# Designing a minibinder for the HotDog domain of mouse acyl-coenzyme A thioesterase 10

The surface that the binder covers has two parts: a helical region with a short loop, and a stretch of β-strand beside it. Both belong to the HotDog ACOT-type domain of mouse mitochondrial acyl-coenzyme A thioesterase 10, our target. The binder is a helical protein of 63 residues.

Target sequence: EDTKLKSLDICHPQERNVFNRIFGGFLMRKAYELAWATACSFGGSRPYVVTVDDIMFQKPVEVGSLLFLSSQVCFTQGNYIQVRVHSEVFSLDSREHMTTNVFHFTFMSEKEV

Starting binder sequence: SAYDRRMQRSANRKINHIIDELEEMAEDMGNREARALLRRARRAKDPQEKFELILQAQDKIMQ

A model of the two together, with the target as the first chain:
């Protein structure tokens, strides 16, 4: 609950030529950034990524669609923090919602940076 | 640790799909700088370095 961060992004027109071809990379970037912030806030120190699991892509997203990301700590042990990022897309034209990916990032809190 | 290294190798394999997508775009655009970054990203063993190189390549592609 207190470990949740959410973001809302709009696929801008200037990105559409690239997003149709590389949307998976864009999505992973946004998911990673949100997960990093979640782990940083939870742990109180700089997190360091250890693993990434369950990277799945379904299909390109329409220009002007809304990208909803929800990031939450789902497991901790010692210095390790696992963050789940749930990705949903809402198409303004079709007015449909769909899940595109669920990511799991594992971070370790940095002690001697 | 051995655990950390094993998990890092697993993460490396799982994100190479993203690198494949970006390499295709960089090649179509003739973006040599992005391709060089992606080549480095594919060879990197540290997932954080891999992510950082992927993000740099993505920025070059978006320019």
């Amino acid at each position: 609950e207190d470990t949740k961060l959410k973001s809302l992004d709009i696929c801008h027109p200037q990105e559409r030529n690239v997003f149709n071809r590389i949307f998976g990379g864009f999505l992973m970037r946004k998911a990673y950034e949100l997960a990093w912030a979640t782990a940083c806030s939870f742990g109180g120190s700089r997190p360091y990524v250890v693993t990434v699991d369950d990277i799945m892509f379904q299909k390109p997203v329409e220009v002007g669609s809304l990208l909803f990301l929800s990031s939450q700590v789902c497991f901790t042990q010692g210095n390790y923090i696992q963050v789940r990022v749930h990705s949903e897309v809402f198409s303004l034209d079709s007015r449909e919602h769909m899940t595109t990916n669920v990511f799991h990032f594992t971070f370790m809190s940095e002690k001697e940076v | 640790s051995a655990y950390d290294r094993r998990m890092q190798r697993s993460a490396n394999r799982k994100i190479n799909h993203i690198i494949d997508e970006l390499e295709e775009m960089a090649e179509d655009m003739g973006n040599r700088e992005a391709r060089a970054l992606l080549r480095r990203a594919r060879r990197a063993k540290d997932p954080q370095e891999k992510f950082e190189l992927i993000l740099q390549a993505q920025d070059k592609i978006m320019q």

All structures and outcomes here are computed rather than measured, with each effect judged by comparing predicted interfaces. Every variant is built on, and compared with, the best design so far, which we call the reference. The starting design is the initial reference.

## Along the binder's first helix

We begin with S10R, in helix 1. The starting design cannot be placed on the target with confidence, so its Ser10 has no contacts to describe. S10R in the binder is predicted to leave binding as poor as it was. The long, positively charged arginine does not by itself settle the binder onto the target, and the reference is unchanged.

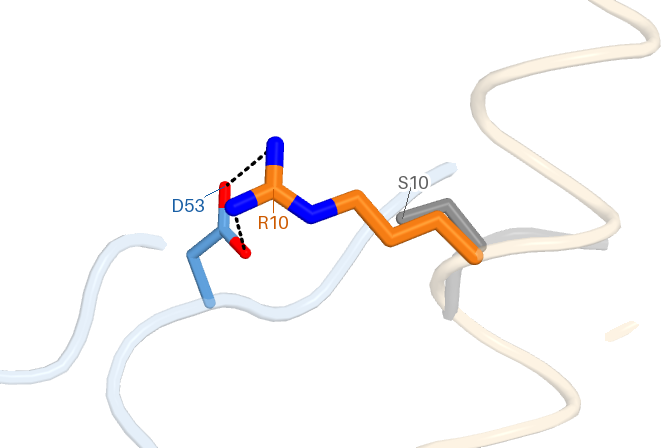
S10R is shown with target Asp53, with the old side chain in gray, the new one in orange and the target residue in blue. In every panel, a dashed line is a polar contact in that particular model; some don't hold up in repeat predictions, and the text doesn't count them.

The next variant combines K14W in helix 1 with Q58N in helix 3, two positions with no assignable partners in the reference. The pair is expected to leave binding as it is. Exchanging a charge for a large aromatic ring while shortening an amide still gives no reliable complex, and neither substitution is kept.

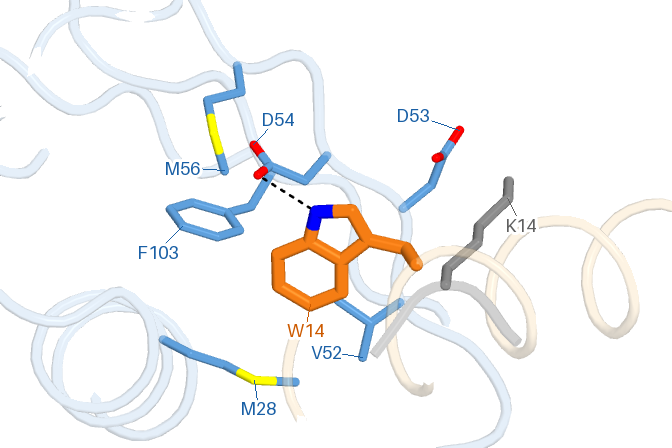
K14W is shown with target Met28, Val52, Asp53, Asp54, Met56 and Phe103.

E21N replaces the binder's Glu21, also without defined contacts, with a shorter, neutral amide. What this does to predicted binding, relative to the reference, is essentially nothing. The binder's placement remains uncertain, and Glu21 stays.

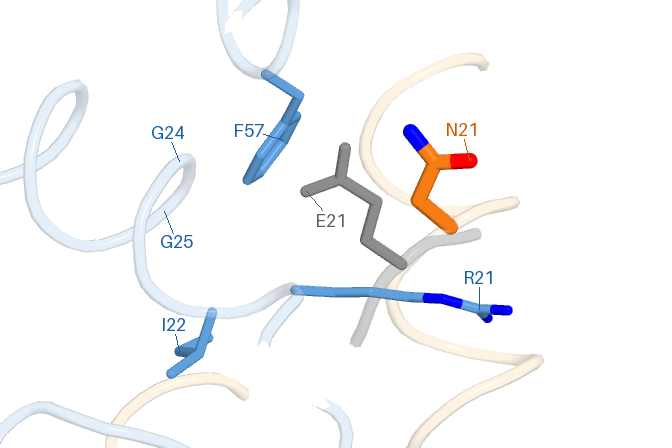
E21N is shown with target Arg21, Ile22, Gly24, Gly25 and Phe57.

D28F puts a hydrophobic ring in place of the binder's Asp28, late in helix 1, whose partners are likewise undefined. When assessed, the variant is predicted to perform as poorly as the reference. There is no dependable interface to interpret, and the substitution is dropped.

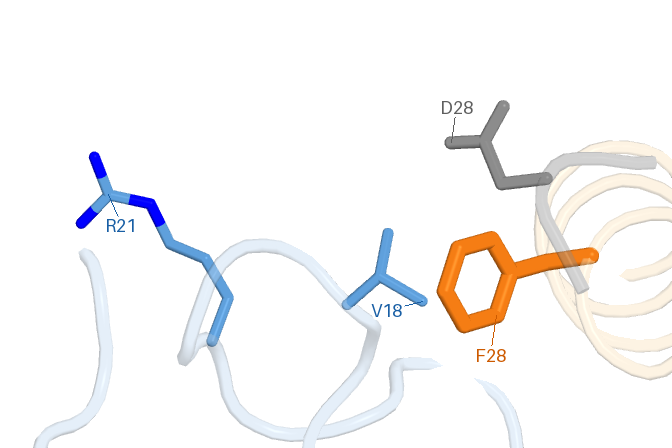
D28F is shown with target Val18 and Arg21.

Consider S10R together with A11S, at adjacent helix 1 positions where neither Ser10 nor Ala11 has an established contact. Relative to the reference, the predicted affinity is greatly raised. The binder now takes a defined position against the target strand. Its Arg10 packs against target Asp53 and forms a salt bridge with it, while its Ser11 rests on target Thr51 and hydrogen bonds to the backbone of Val52.

Since S10R alone makes no difference, adding A11S is the decisive step, although we cannot tell whether serine would suffice without the arginine. A plausible explanation is that the small hydroxyl satisfies an exposed backbone group on the strand, which alanine's methyl cannot do. This variant becomes the reference.

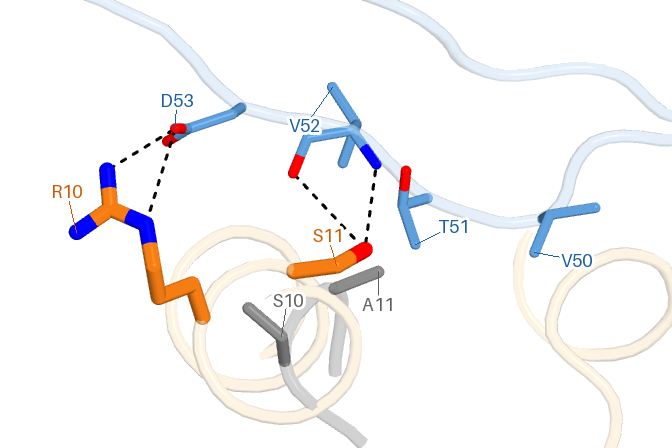
A11S and S10R are shown with target Val50, Thr51, Val52 and Asp53.

## The target's helical region and its border with the strand

M25L alters a helix 1 methionine that lies against target Val18 and the loop residue Ile22. Under M25L, the predicted affinity moves downward. Leu25 touches target Arg21 instead. A few contacts appear elsewhere, but binder Ile18 loses target Met28, binder Leu22 loses target Ile22, and binder Gln48 loses target Tyr48. Leucine is hydrophobic too, so the likely difficulty is shape: its shorter, branched chain may not reach across this patch. The reference keeps Met25.

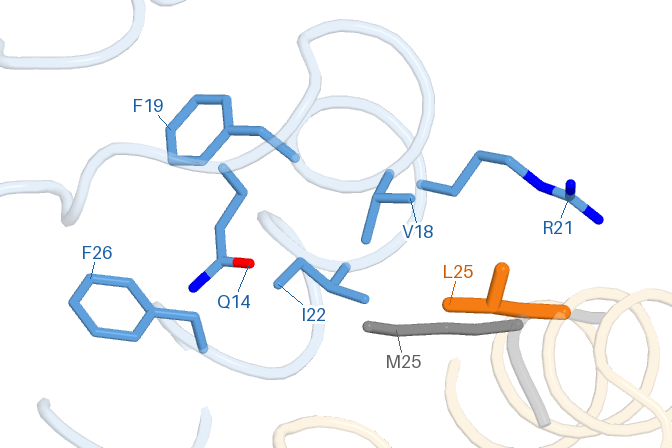
M25L is shown with nearby target residues, including Val18, Arg21 and Ile22.

Q58M takes us to helix 3. In the current reference, Gln58 hydrogen bonds to the backbone of target Gly25 and to target Arg29, against which it also packs. Q58M in the binder is predicted to weaken binding severely, and the complex can no longer be modelled with confidence. Methionine is similar in length to glutamine but has no amide, which suggests that the hydrogen bonds are what matter here. The substitution is discarded.

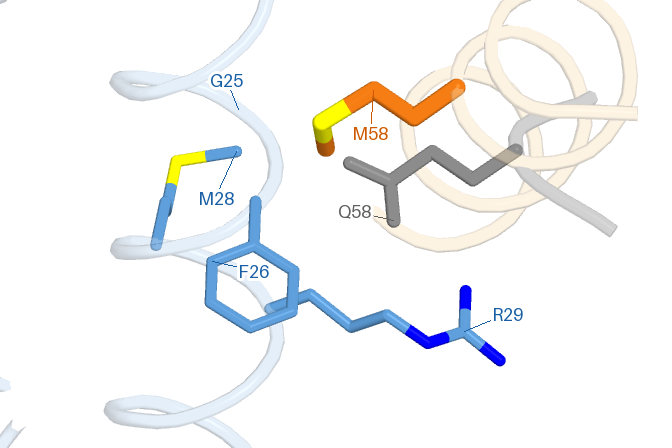
Q58M is shown with target Gly25, Phe26, Met28 and Arg29.

Another variant pairs P47W with Q58N, both in helix 3. Binder Pro47 rests on target Val50, and Gln58 links target Gly25 and Arg29. The pair is expected to weaken binding greatly. Trp47 spreads along the target strand from Val49 to Val52, while Asn58 touches Gly25 and bonds to the backbone of Phe26, leaving Arg29 behind. The binder shifts, and its Arg10 and Lys14 lose their salt bridges to target Asp53 and Asp54. The bulky ring, the shorter amide or both could be responsible, and neither is carried forward.

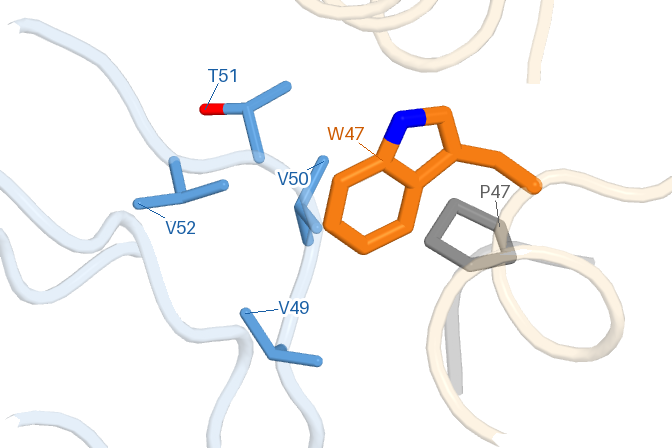
P47W is shown with target Val49, Val50, Thr51 and Val52.

Q8R with Q58I replaces two binder glutamines. Gln8, in helix 1, hydrogen bonds to the backbone of target Val50, and Gln58 has the partners just described. What this variant does to predicted binding is reduce it sharply. No reliable placement remains, and the reference stands. Isoleucine, like methionine, cannot reproduce the amide's hydrogen bonds, but the change at position 8 may also contribute.

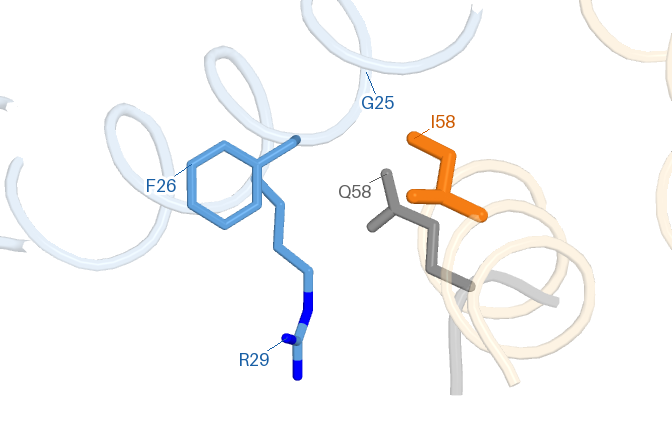
Q58I is shown with target Gly25, Phe26 and Arg29.

F51M changes a helix 3 residue that contacts a broad hydrophobic patch, made of target Met28, Tyr32, Val49, Val52 and Phe105. On assessment, this binder is predicted to outperform the reference. Met51 touches only Met28 and Tyr32. Elsewhere, binder Pro47 gains target Val49, and binder Met62 takes over from Leu22 in contacting target Ile22. A residue with fewer partners can therefore be the better choice, perhaps because a flexible chain lets the helix settle more comfortably than a rigid ring does. F51M joins the reference.

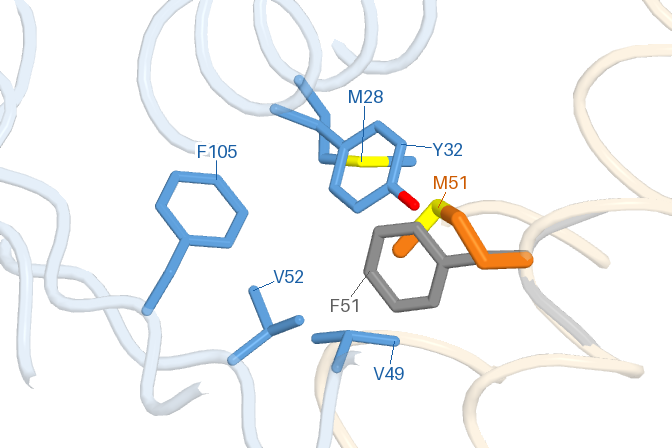
F51M is shown with target Met28, Tyr32, Val49, Val52 and Phe105.

## The flanks around target Arg21 and Tyr48

Consider D28E with Q48V. Binder Asp28 forms a salt bridge with target Arg21. Binder Gln48, in helix 3, lies against target Tyr48 and Val49 and hydrogen bonds to Tyr32 and the Val49 backbone. Relative to the reference, the modelled affinity is greatly lowered. The binder has no trustworthy position, so there are no new contacts to read. D28E keeps the charge but lengthens the side chain, whereas Q48V removes an amide. This variant alone cannot separate their effects, and it is set aside.

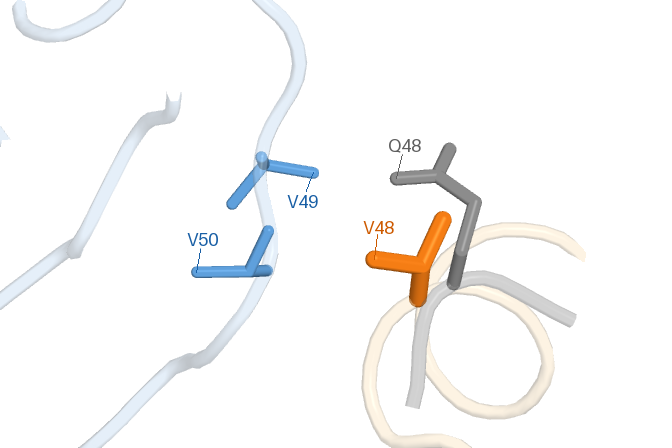
Q48V is shown with target Val49 and Val50, with the old binder superimposed on the new pose.

Now take Q48V alone, replacing the glutamine that meets target Tyr32, Tyr48 and Val49. Under this substitution, the computed affinity moves far downward. Val48 retains only the contact with Tyr48. Binder Asp4 picks up target Tyr80, but the salt bridges to target Asp53 and Asp54 disappear. The glutamine's reach and hydrogen bonds probably help align the binder along the strand, and Gln48 stays. Q48V could thus account for the preceding result, while the effect of D28E remains unknown.

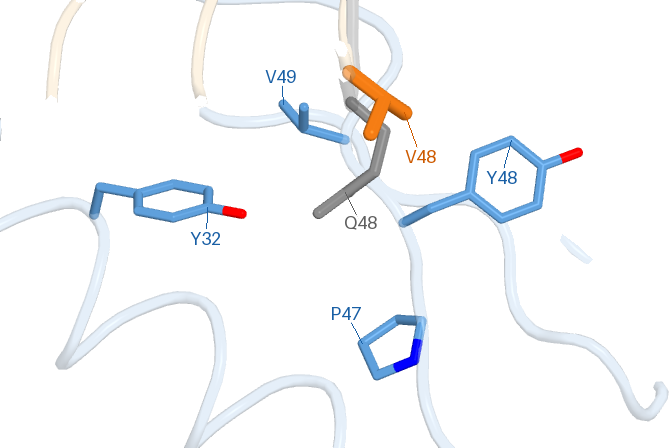
Q48V is shown with target Tyr32, Pro47, Tyr48 and Val49.

M25Y returns to the binder's Met25, which in the current reference touches target Val18, Arg21 and Ile22. M25Y in the binder is predicted to strengthen binding. Tyr25 keeps the same partners. Nearby, binder Glu21 gains packing against target Ile22 and Gly24 and a hydrogen bond to the Gly24 backbone, although binder Met62 loses Ile22. Taken with the leucine result, this suggests that the patch favors reach: methionine spans it, leucine falls short, and tyrosine spans it with a broad, flat face. This variant becomes the reference.

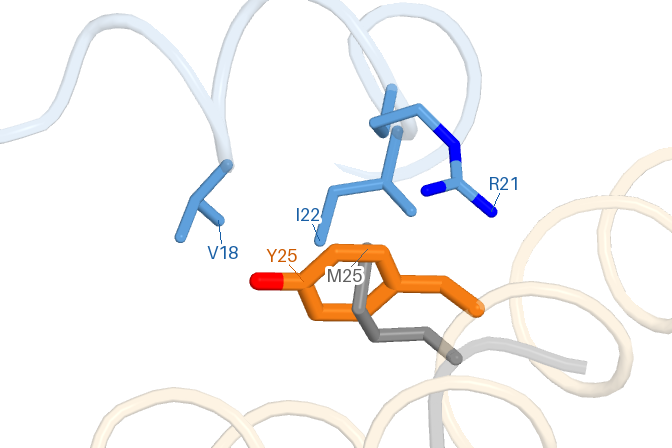
M25Y is shown with target Val18, Arg21 and Ile22.

## The strand around target Thr51 and Asp53

S11Y enlarges the binder serine that sits on target Thr51 and bonds to the Val52 backbone. It is expected to weaken binding. Tyr11 packs against both residues, but the hydrogen bond is gone. Binder Met7 gains contacts with target Thr51 and Thr106, while binder Gln8 loses its bond to Val50 and binder Ile15 loses Val52. Tyrosine also has a hydroxyl, but probably holds it too far out to serve so close to the strand. Ser11 is retained.

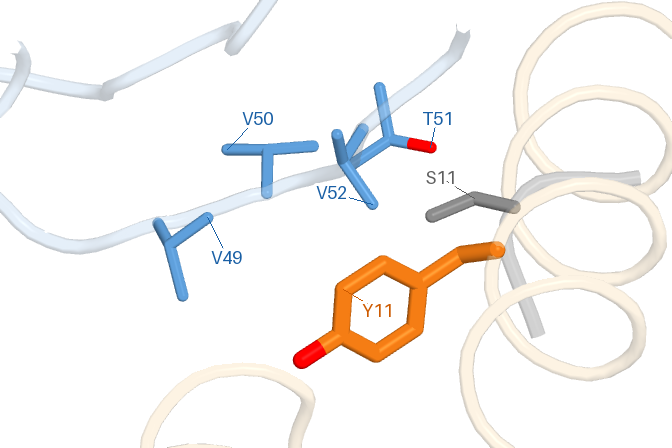
S11Y is shown with target Val49, Val50, Thr51 and Val52.

R10Q with S11I replaces both that serine and the binder arginine paired with target Asp53. The effect on predicted binding, relative to the reference, is a large reduction. Gln10 finds no consistent partner, and Ile11 only grazes target Asp53, Asp54, Ile55 and His104. Binder Gln8 leaves the Val50 backbone for target Gln82 and His104. Removing the charge and the hydroxyl together may let helix 1 slip, though we cannot divide the effect between them. Neither substitution is kept.

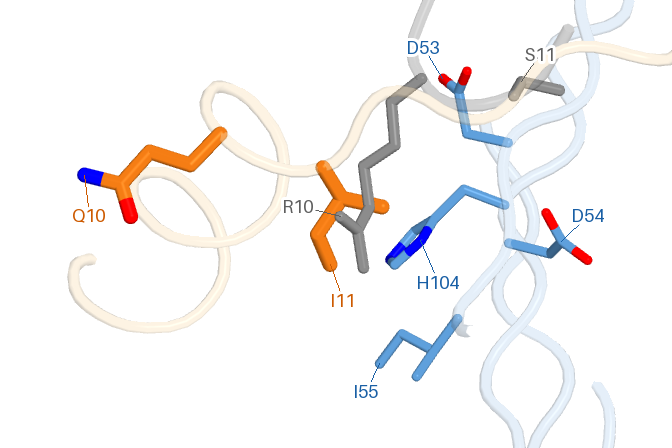
S11I and R10Q are shown with target Asp53, Asp54, Ile55 and His104, with the old binder superimposed on the new pose.

## The interface as a whole

The best design of the series carries S10R, A11S, M25Y and F51M. It ranks far above the start, and its interface is predicted with confidence.

Final binder sequence: SAYDRRMQRRSNRKINHIIDELEEYAEDMGNREARALLRRARRAKDPQEKMELILQAQDKIMQ

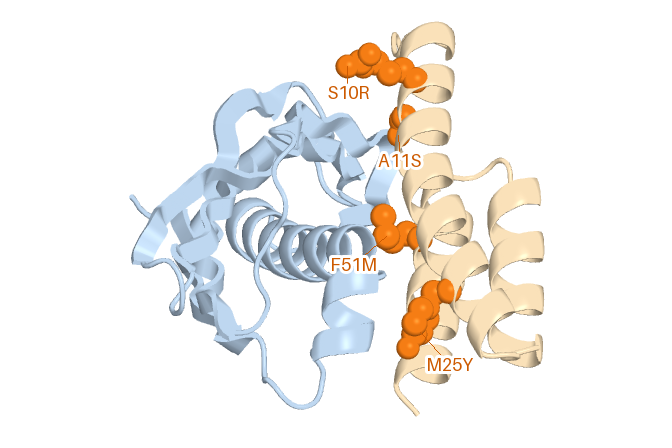
The whole final complex is shown with the target in pale blue, the binder in pale orange and the side chains that differ from the start as orange spheres.

Along the target strand, the predictions favor polar side chains that bond to the backbone: binder Gln8 to Val50, Ser11 to Val52 and Gln48 to Val49. The evidence is clearest for the small serine and for Gln48. Beside them, the binder's positively charged Arg10 and Lys14 pair with target Asp53 and Asp54, although their separate contributions are not established.

At the hydrophobic center, binder Ile18, Met51 and Ile54 gather on target Met28, with Met51 and Leu55 against target Tyr32. Flexible methionine is favored over phenylalanine at position 51. Over target Val18, Arg21 and Ile22, position 25 does best with tyrosine, followed by methionine and then leucine. Binder Gln58 supplies an amide that links target Gly25 and Arg29, and binder Asp28 and Asp59 offer negative charges to target Arg21 and Arg29.

The predictions argue against bulk at position 11, a shorter branched chain at 25, and hydrophobic replacements for the glutamines at 48 and 58. They favor a binder whose hydrophobic center is held in place by polar side chains of suitable length to reach the target's backbone.